Mutations in a nanobody directed at a DUF4242 domain-containing protein

The target was a DUF4242 domain-containing protein from Candidatus Pelagibacterales.

Target sequence: MKNYMVTHTFKSKEAKAKMIEVTGSMSMEDMTKAMTSENAKCQMSWSTPGDNLTMYCWWKGTDPDAINKQLESMNDFYEPHKFVECTDDIIDFNA

Starting nanobody, numbered sequentially along the chain: DVQLQASGGGSVQAGGSLRLSCVASQNVEDFFELGWYRQVPGSQRERVALILGKYTRYAGSVEGRFTISRDNAKNSIYLQMNNLKPEDSAVYYCRARDTGDYWGQGTQVTVSS

This is the structural model for those sequences.
């Protein structure tokens, strides 16, 4: 499993609003299952405010294709994701 | 290991209806996503209907005609298909996802003119 900083960009403001509606209908347990498989697991996720179309997520995954597959039911809302591989050297100033 | 058993396919004339069923070997409440897909020979599977949380989504070609639902007490997922058209003819597969990804064996739907 490798670390990825992943940029998710919504196709439109309408797509962002619909994703907020969809995820708001899900329990945290279901959200966790949607972000977790043998080959991909979301660690943290940051949304941007208002009409900004960007989300930033820290993923652990075997490769970008595993993360894309994990998100396949949601990918219609997004432009192609951008992946930047990161090292295991994580500094958490709040640990 | 999760098993899905699809049934309810058959032959019907255009304008008719069918109800597909898919029985899971565990509680359907455990899955974050439930869906129906279809495949015509020589083509890729396409999503027909999806339950994601409380949200439902349909392919444009079936919206208003098909309804996905679930029955937690029977561990079952359904696809009600109304006003069927010849282009709806395909093998229909149910799908369920938790941390795993599970598919039914498929059920044939044939719609004649």
């Amino acid at each position: 499993m490798k670390n990825y900083m992943v940029t998710h960009t919504f196709k439109s403001k309408e797509a962002k609003a619909k994703m907020i509606e969809v995820t708001g209908s899900m329990s945290m347990e279901d959200m966790t299952k949607a972000m977790t498989s043998e080959n991909a697991k979301c660690q943290m996720s940051w949304s941007t405010p208002g009409d900004n179309l960007t989300m930033y997520c820290w993923w652990k995954g075997t490769d970008p294709d595993a993360i894309n597959k994990q998100l396949e039911s949601m990918n219609d809302f997004y432009e192609p994701h951008k992946f930047v591989e990161c090292t295991d050297d994580i500094i958490d100033f709040n640990a | 290991d999760v098993q899905l058993q699809a049934s309810g396919g058959g032959s019907v004339q255009a304008g008719g209806s069918l109800r597909l069923s898919c029985v899971a070997s565990q509680n359907v409440e455990d899955f974050f996503e439930l869906g129906w897909y279809r495949q015509v020979p020589g083509s890729q599977r396409e999503r027909v209907a999806l339950i994601l949380g409380k949200y439902t989504r349909y392919a444009g070609s079936v919206e208003g005609r098909f309804t996905i639902s679930r029955d937690n007490a029977k561990n079952s997922i359904y696809l009600q298909m109304n006003n069927l058209k010849p282009e709806d003819s395909a093998v229909y597969y149910c799908r369920a996802r938790d941390t795993g990804d599970y598919w039914g064996q498929g059920t044939q739907v044939t719609v004649s003119s």

All structures and binding outcomes below are predictions drawn from modeled interfaces, and none was measured.

The first candidate combined Phe32Leu in CDR1 with Tyr55Pro in CDR2, which left the nanobody a far weaker predicted binder than the starting design, the initial template. Phe32 had packed against the target's Met26, Asp30, Lys33 and Ala34, and Tyr55 against its Lys18 and Val22. The mutant could not be placed reliably on the target. Both mutations removed an aromatic ring from the interface, and this candidate could not separate their effects.

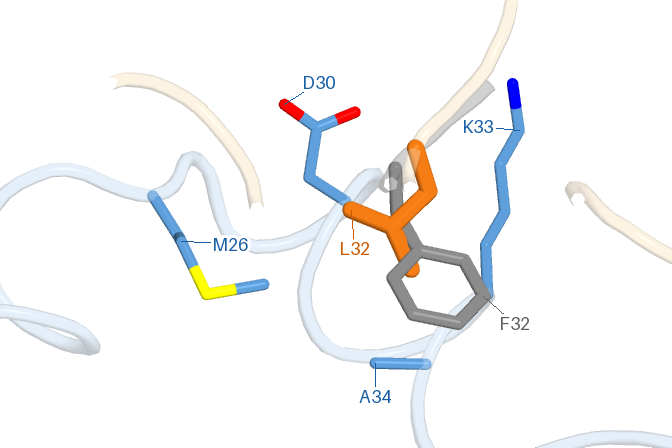
Phe32Leu near target Met26, Asp30, Lys33 and Ala34, with the old side chain in gray, the new one in orange and target residues in blue. The close-ups each come from a single predicted structure, whose polar contacts are dashed; only those that persist from model to model count as bonds in the text.

When the binder carried Leu50Ser in CDR2, its predicted affinity held about steady. Leu50 had only grazed the target's Ser73, and the smaller, polar serine made no lasting contact. Nearby interactions shifted, with binder Arg57 gaining a hydrogen bond to the Ser73 backbone and losing its packing on target Asp76. Position 50 appeared to contribute little, and the template was unchanged.

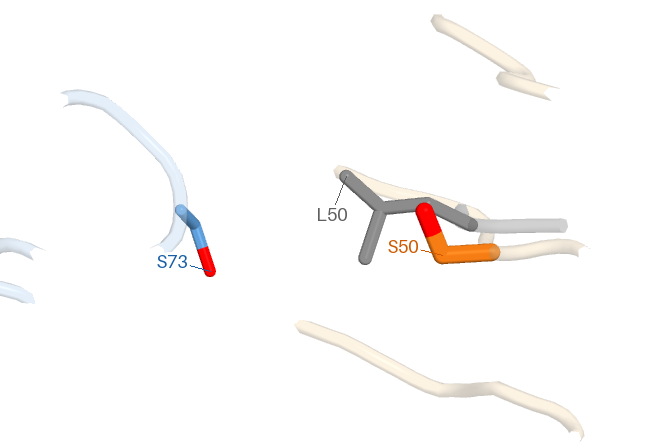
Leu50Ser beside target Ser73.

Binding was next examined for Arg95Asn in CDR3, and the computed result was a large loss relative to the template. Arg95 had formed a salt bridge with the target's Glu72, whereas the mutant yielded no dependable binding pose. Asparagine is shorter and neutral, so it probably could not replace the reach and charge of arginine.

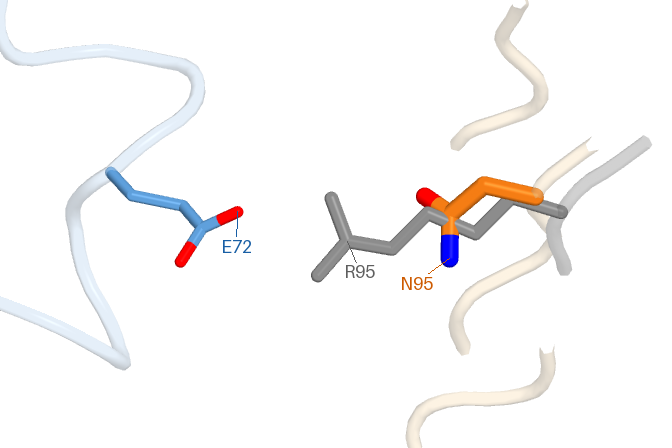
Arg95Asn beside target Glu72.

When Phe32Leu was introduced alone, predicted affinity fell sharply. The packing of Phe32 on target Met26, Asp30, Lys33 and Ala34 again gave way to an uncertain pose. Leucine is hydrophobic but lacks a broad, flat ring, which suggested that this patch needed size and shape as well as nonpolar character. This mutation was enough for a large loss without Tyr55Pro, whose own effect remained unknown.

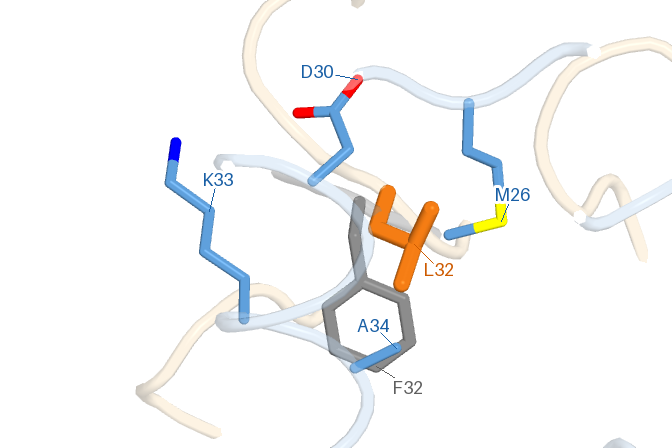
Phe32Leu with target Met26, Asp30, Lys33 and Ala34.

Phe32Trp together with Arg57Phe in CDR2 made the nanobody a stronger predicted binder. Trp32 kept the contacts of phenylalanine, extended to the target's Met74 and formed a hydrogen bond to the backbone of its Lys33. Position 57 gave up packing and a salt bridge with target Asp76, and the new ring lay against target Lys18, Val22 and Phe77. Elsewhere, binder Tyr55 gained packing on target Glu21 and Ser25, while binder Leu52 lost its contact with Met26 and Arg97 its hydrogen bond to Ser73. Greater burial of nonpolar surface plausibly outweighed the losses, although neither mutation could be credited alone. This candidate became the template.

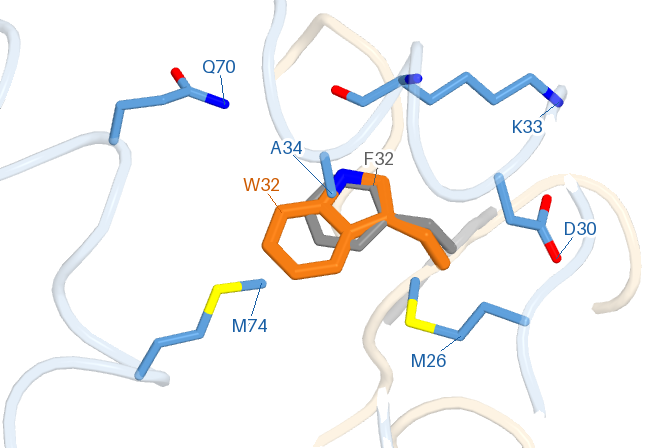
Phe32Trp among target Met26, Asp30, Lys33, Ala34, Gln70 and Met74.

With Arg97Asn and Asp101Glu in CDR3, the binder's modeled affinity dropped steeply. Arg97 had donated hydrogen bonds to the backbone of the target's Lys69 and Gln70, and Asp101 had made only marginal contact with Lys69. No convincing complex was obtained for the mutant. Asparagine may have been too short to reach that backbone, and the longer glutamate may have brought its charge nearer target Glu72, but the two effects were not separated.

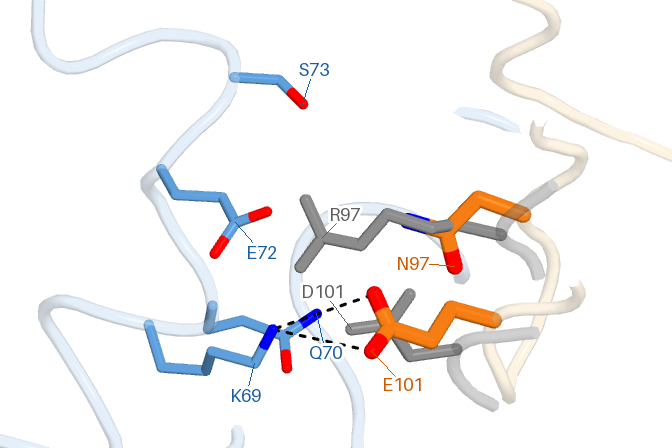
Arg97Asn and Asp101Glu near target Lys69, Gln70, Glu72 and Ser73.

The Trp32Ser candidate showed a large loss in predicted binding relative to the template. Tryptophan had covered the target's Met26, Asp30, Lys33, Ala34 and Met74, and with serine the model settled on no clear pose. A small polar side chain could fill little of that space. Together with the leucine result, this pointed to a large aromatic residue at position 32 as an anchor of the interface.

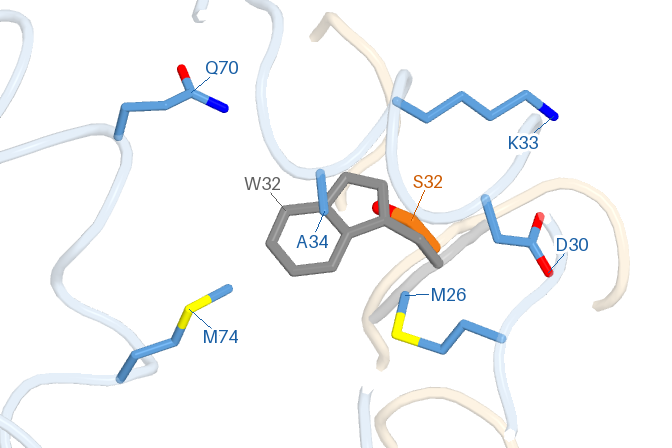
Trp32Ser among target Met26, Asp30, Lys33, Ala34, Gln70 and Met74.

Putting Tyr55Val into the binder raised its predicted affinity. Tyr55 had spread across the target's Lys18, Glu21, Val22 and Ser25, while valine packed only on Glu21 and Val22. The smaller footprint did not itself explain the gain. One possibility was that a compact nonpolar side chain fitted this helix more comfortably, particularly with binder Phe57 already lying on Lys18 and Val22. The mutation was carried into the template.

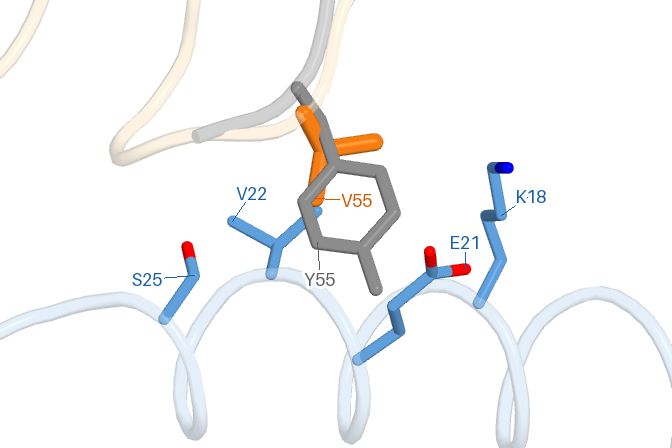
Tyr55Val against target Lys18, Glu21, Val22 and Ser25.

Val55His left the nanobody a weaker predicted binder. Histidine packed on the target's Glu21 and Val22, just as valine had, and a like-charge approach between binder Asp101 and target Glu72 disappeared, so the contacts did not account for the decline. The larger, more polar ring may have been a poorer partner for Val22. Valine was retained.

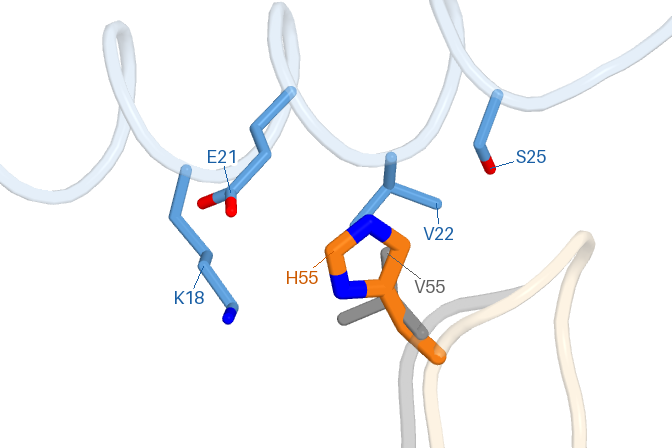
Val55His against target Lys18, Glu21, Val22 and Ser25.

When the binder carried Glu33Leu in CDR1 and Lys54Leu in CDR2, its computed affinity fell substantially. Glu33 had hydrogen-bonded to the target's Ser73, which leucine scarcely reached. Leu54 preserved both the backbone hydrogen bond and the packing that lysine had made with target Ser25. In CDR3, Arg97 lost its hydrogen bond to the target's Gln70 backbone, and Thr99 its packing on target Thr36. The missing polar contact at position 33 was a plausible cause, although a cost from removing the lysine could not be excluded.

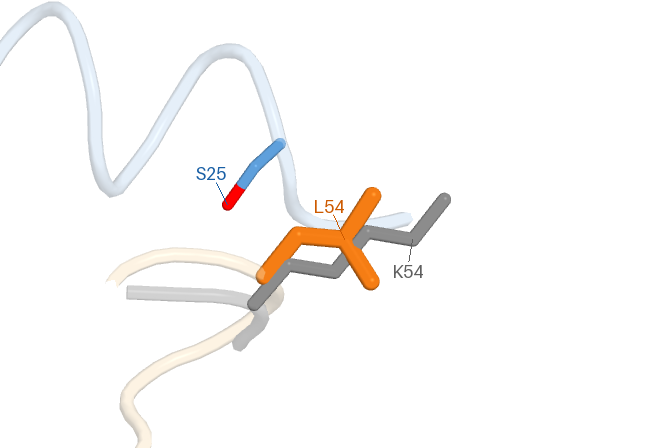
Lys54Leu beside target Ser25.

Binding was then modeled for Lys54Ser combined with Asp98Tyr in CDR3, and the result was a large loss against the template. Ser54 kept the backbone hydrogen bond to target Ser25 but no longer packed on it. Tyr98 packed on target Lys33, which aspartate had only brushed. Meanwhile, the binder's Asp30 lost its backbone hydrogen bond to Lys33, Thr99 lost its packing there, and Trp32 drew away from target Met26. The new ring may have displaced established contacts around Lys33, but the shorter side chain at position 54 could also have contributed.

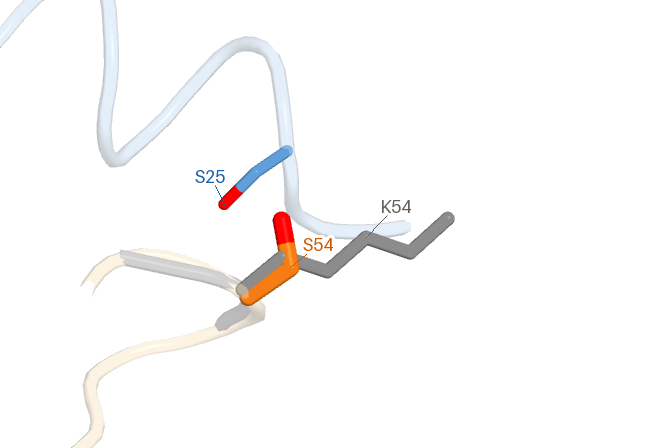
Lys54Ser beside target Ser25.

Introducing Gly53Thr into CDR2 lowered predicted affinity by a wide margin. Glycine had sat at the edge of contact with the target's Ser25 and Met26, whereas threonine hydrogen-bonded to Ser25 and packed on Met26. Despite these and other new contacts, binder Lys54 lost its backbone hydrogen bond to Ser25, and Thr99 its packing on target Thr36. Glycine permits close approach and backbone angles that a branched residue disfavors, so threonine may have distorted the loop.

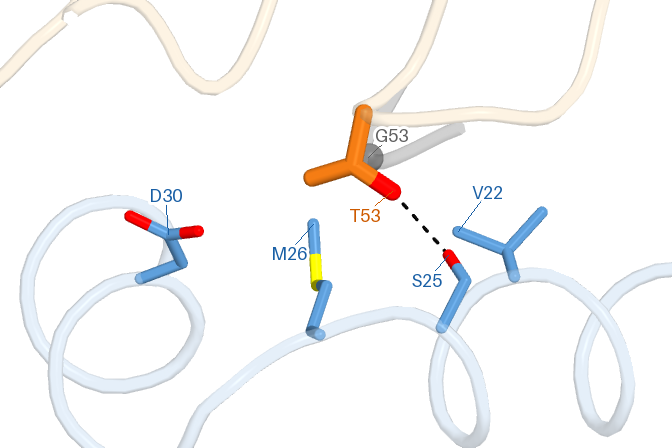
Gly53Thr near target Val22, Ser25, Met26 and Asp30.

Arg95Asn, now made on the template bearing Trp32, Val55 and Phe57, left the nanobody a much weaker predicted binder. The salt bridge from position 95 to target Glu72 vanished, and asparagine found no stable partner on the target. Binder Arg97 took up a salt bridge with Glu72 but surrendered its hydrogen bond to the Gln70 backbone. It appeared that one arginine could not cover both roles.

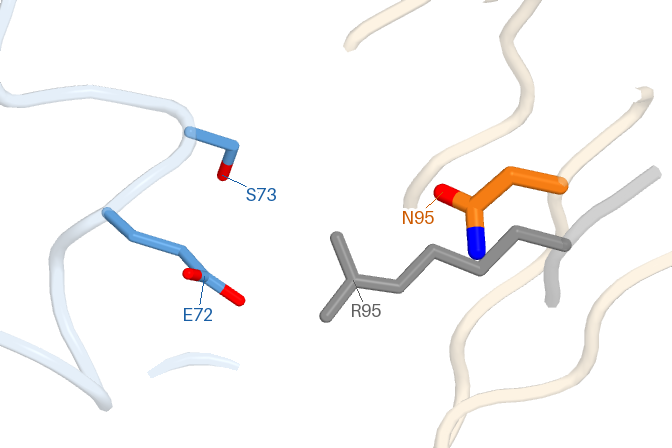
Arg95Asn near target Glu72 and Ser73.

With Val55Asn, the binder's expected affinity fell markedly. Valine had packed on the target's Glu21 and Val22, while asparagine kept the Val22 contact and formed hydrogen bonds to Glu21 and Ser25. Such exposed bonds compete with water and may not have repaid the cost of placing a polar amide against a nonpolar side chain. As with tyrosine and histidine, the comparison favored a small hydrophobic residue here.

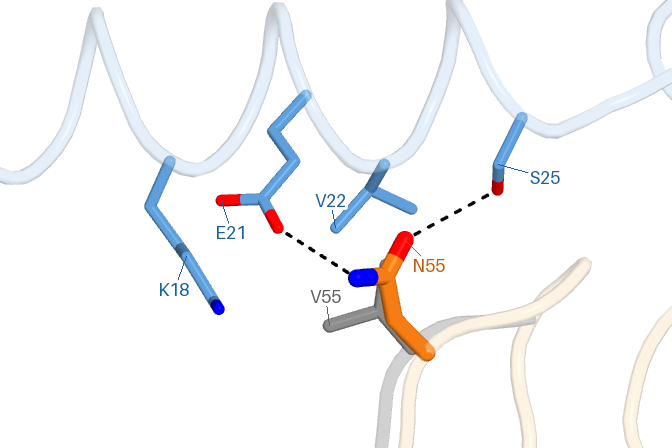
Val55Asn against target Lys18, Glu21, Val22 and Ser25.

The candidate pairing Val55His with Thr56Ala in CDR2 showed a loss in predicted binding relative to the template. His55 again packed on target Glu21 and Val22 as valine had, and neither threonine nor alanine at position 56 made a persistent target contact. The outcome resembled that of Val55His alone, suggesting that histidine was responsible and that alanine did little.

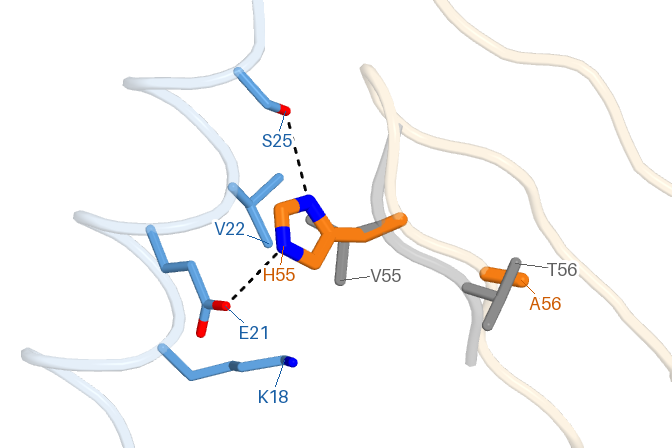
Val55His and Thr56Ala near target Lys18, Glu21, Val22 and Ser25.

When Thr99Tyr was put into CDR3, predicted affinity rose. Threonine had packed on the target's Lys33 and Thr36, and tyrosine kept both contacts while reaching the target's Thr32. Its ring probably covered more of the threonine methyl groups and the aliphatic stem of the lysine, without displacing other contacts. This candidate became the template.

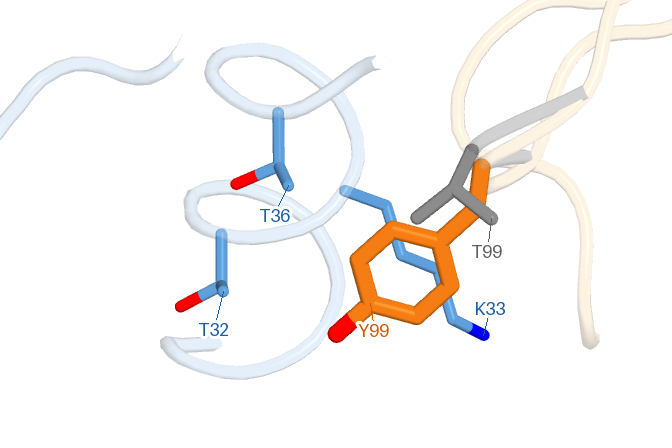
Thr99Tyr against target Thr32, Lys33 and Thr36.

The best design overall carried Phe32Trp, Tyr55Val, Arg57Phe and Thr99Tyr. It had a confidently modeled interface and was predicted to bind far better than the starting nanobody.

Final sequence: DVQLQASGGGSVQAGGSLRLSCVASQNVEDFWELGWYRQVPGSQRERVALILGKVTFYAGSVEGRFTISRDNAKNSIYLQMNNLKPEDSAVYYCRARDYGDYWGQGTQVTVSS

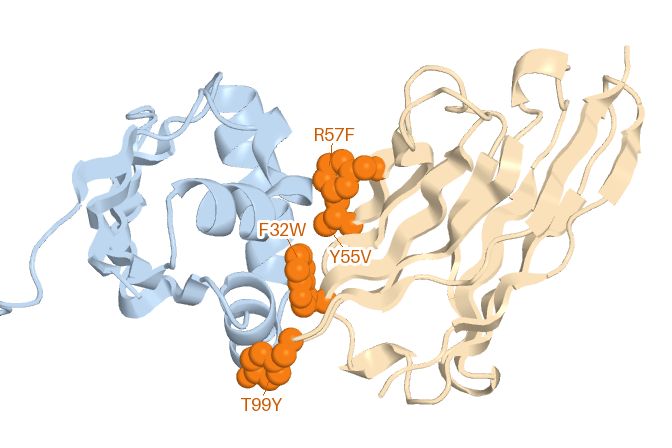
The final complex, with the target in pale blue, the binder in pale orange and side chains that differ from the start as orange spheres.

For this target, the predictions favored a large aromatic residue at binder position 32, over the target's Met26, Asp30, Lys33, Ala34 and Met74, and a tyrosine at position 99, against its Thr32, Lys33 and Thr36. Along the helix bearing target Val22, they favored a compact hydrophobic residue at position 55 and glycine at position 53. Phenylalanine at position 57 packed on target Lys18, Val22 and Phe77, although its benefit was seen only together with Trp32.

On the polar side of the site, the predictions favored arginine at binder position 95, paired with target Glu72. With less certainty, since each was changed only alongside another residue, they supported keeping binder Arg97 for the target's Gln70 backbone, Glu33 for its Ser73 and Lys54 for its Ser25. The framework salt bridge from binder Arg47 to target Asp76 persisted but was never tested. The changes to avoid were a smaller, nonaromatic residue at position 32, a neutral replacement at 95, a branched side chain at 53 and polar or bulky residues at 55, even where these added hydrogen bonds.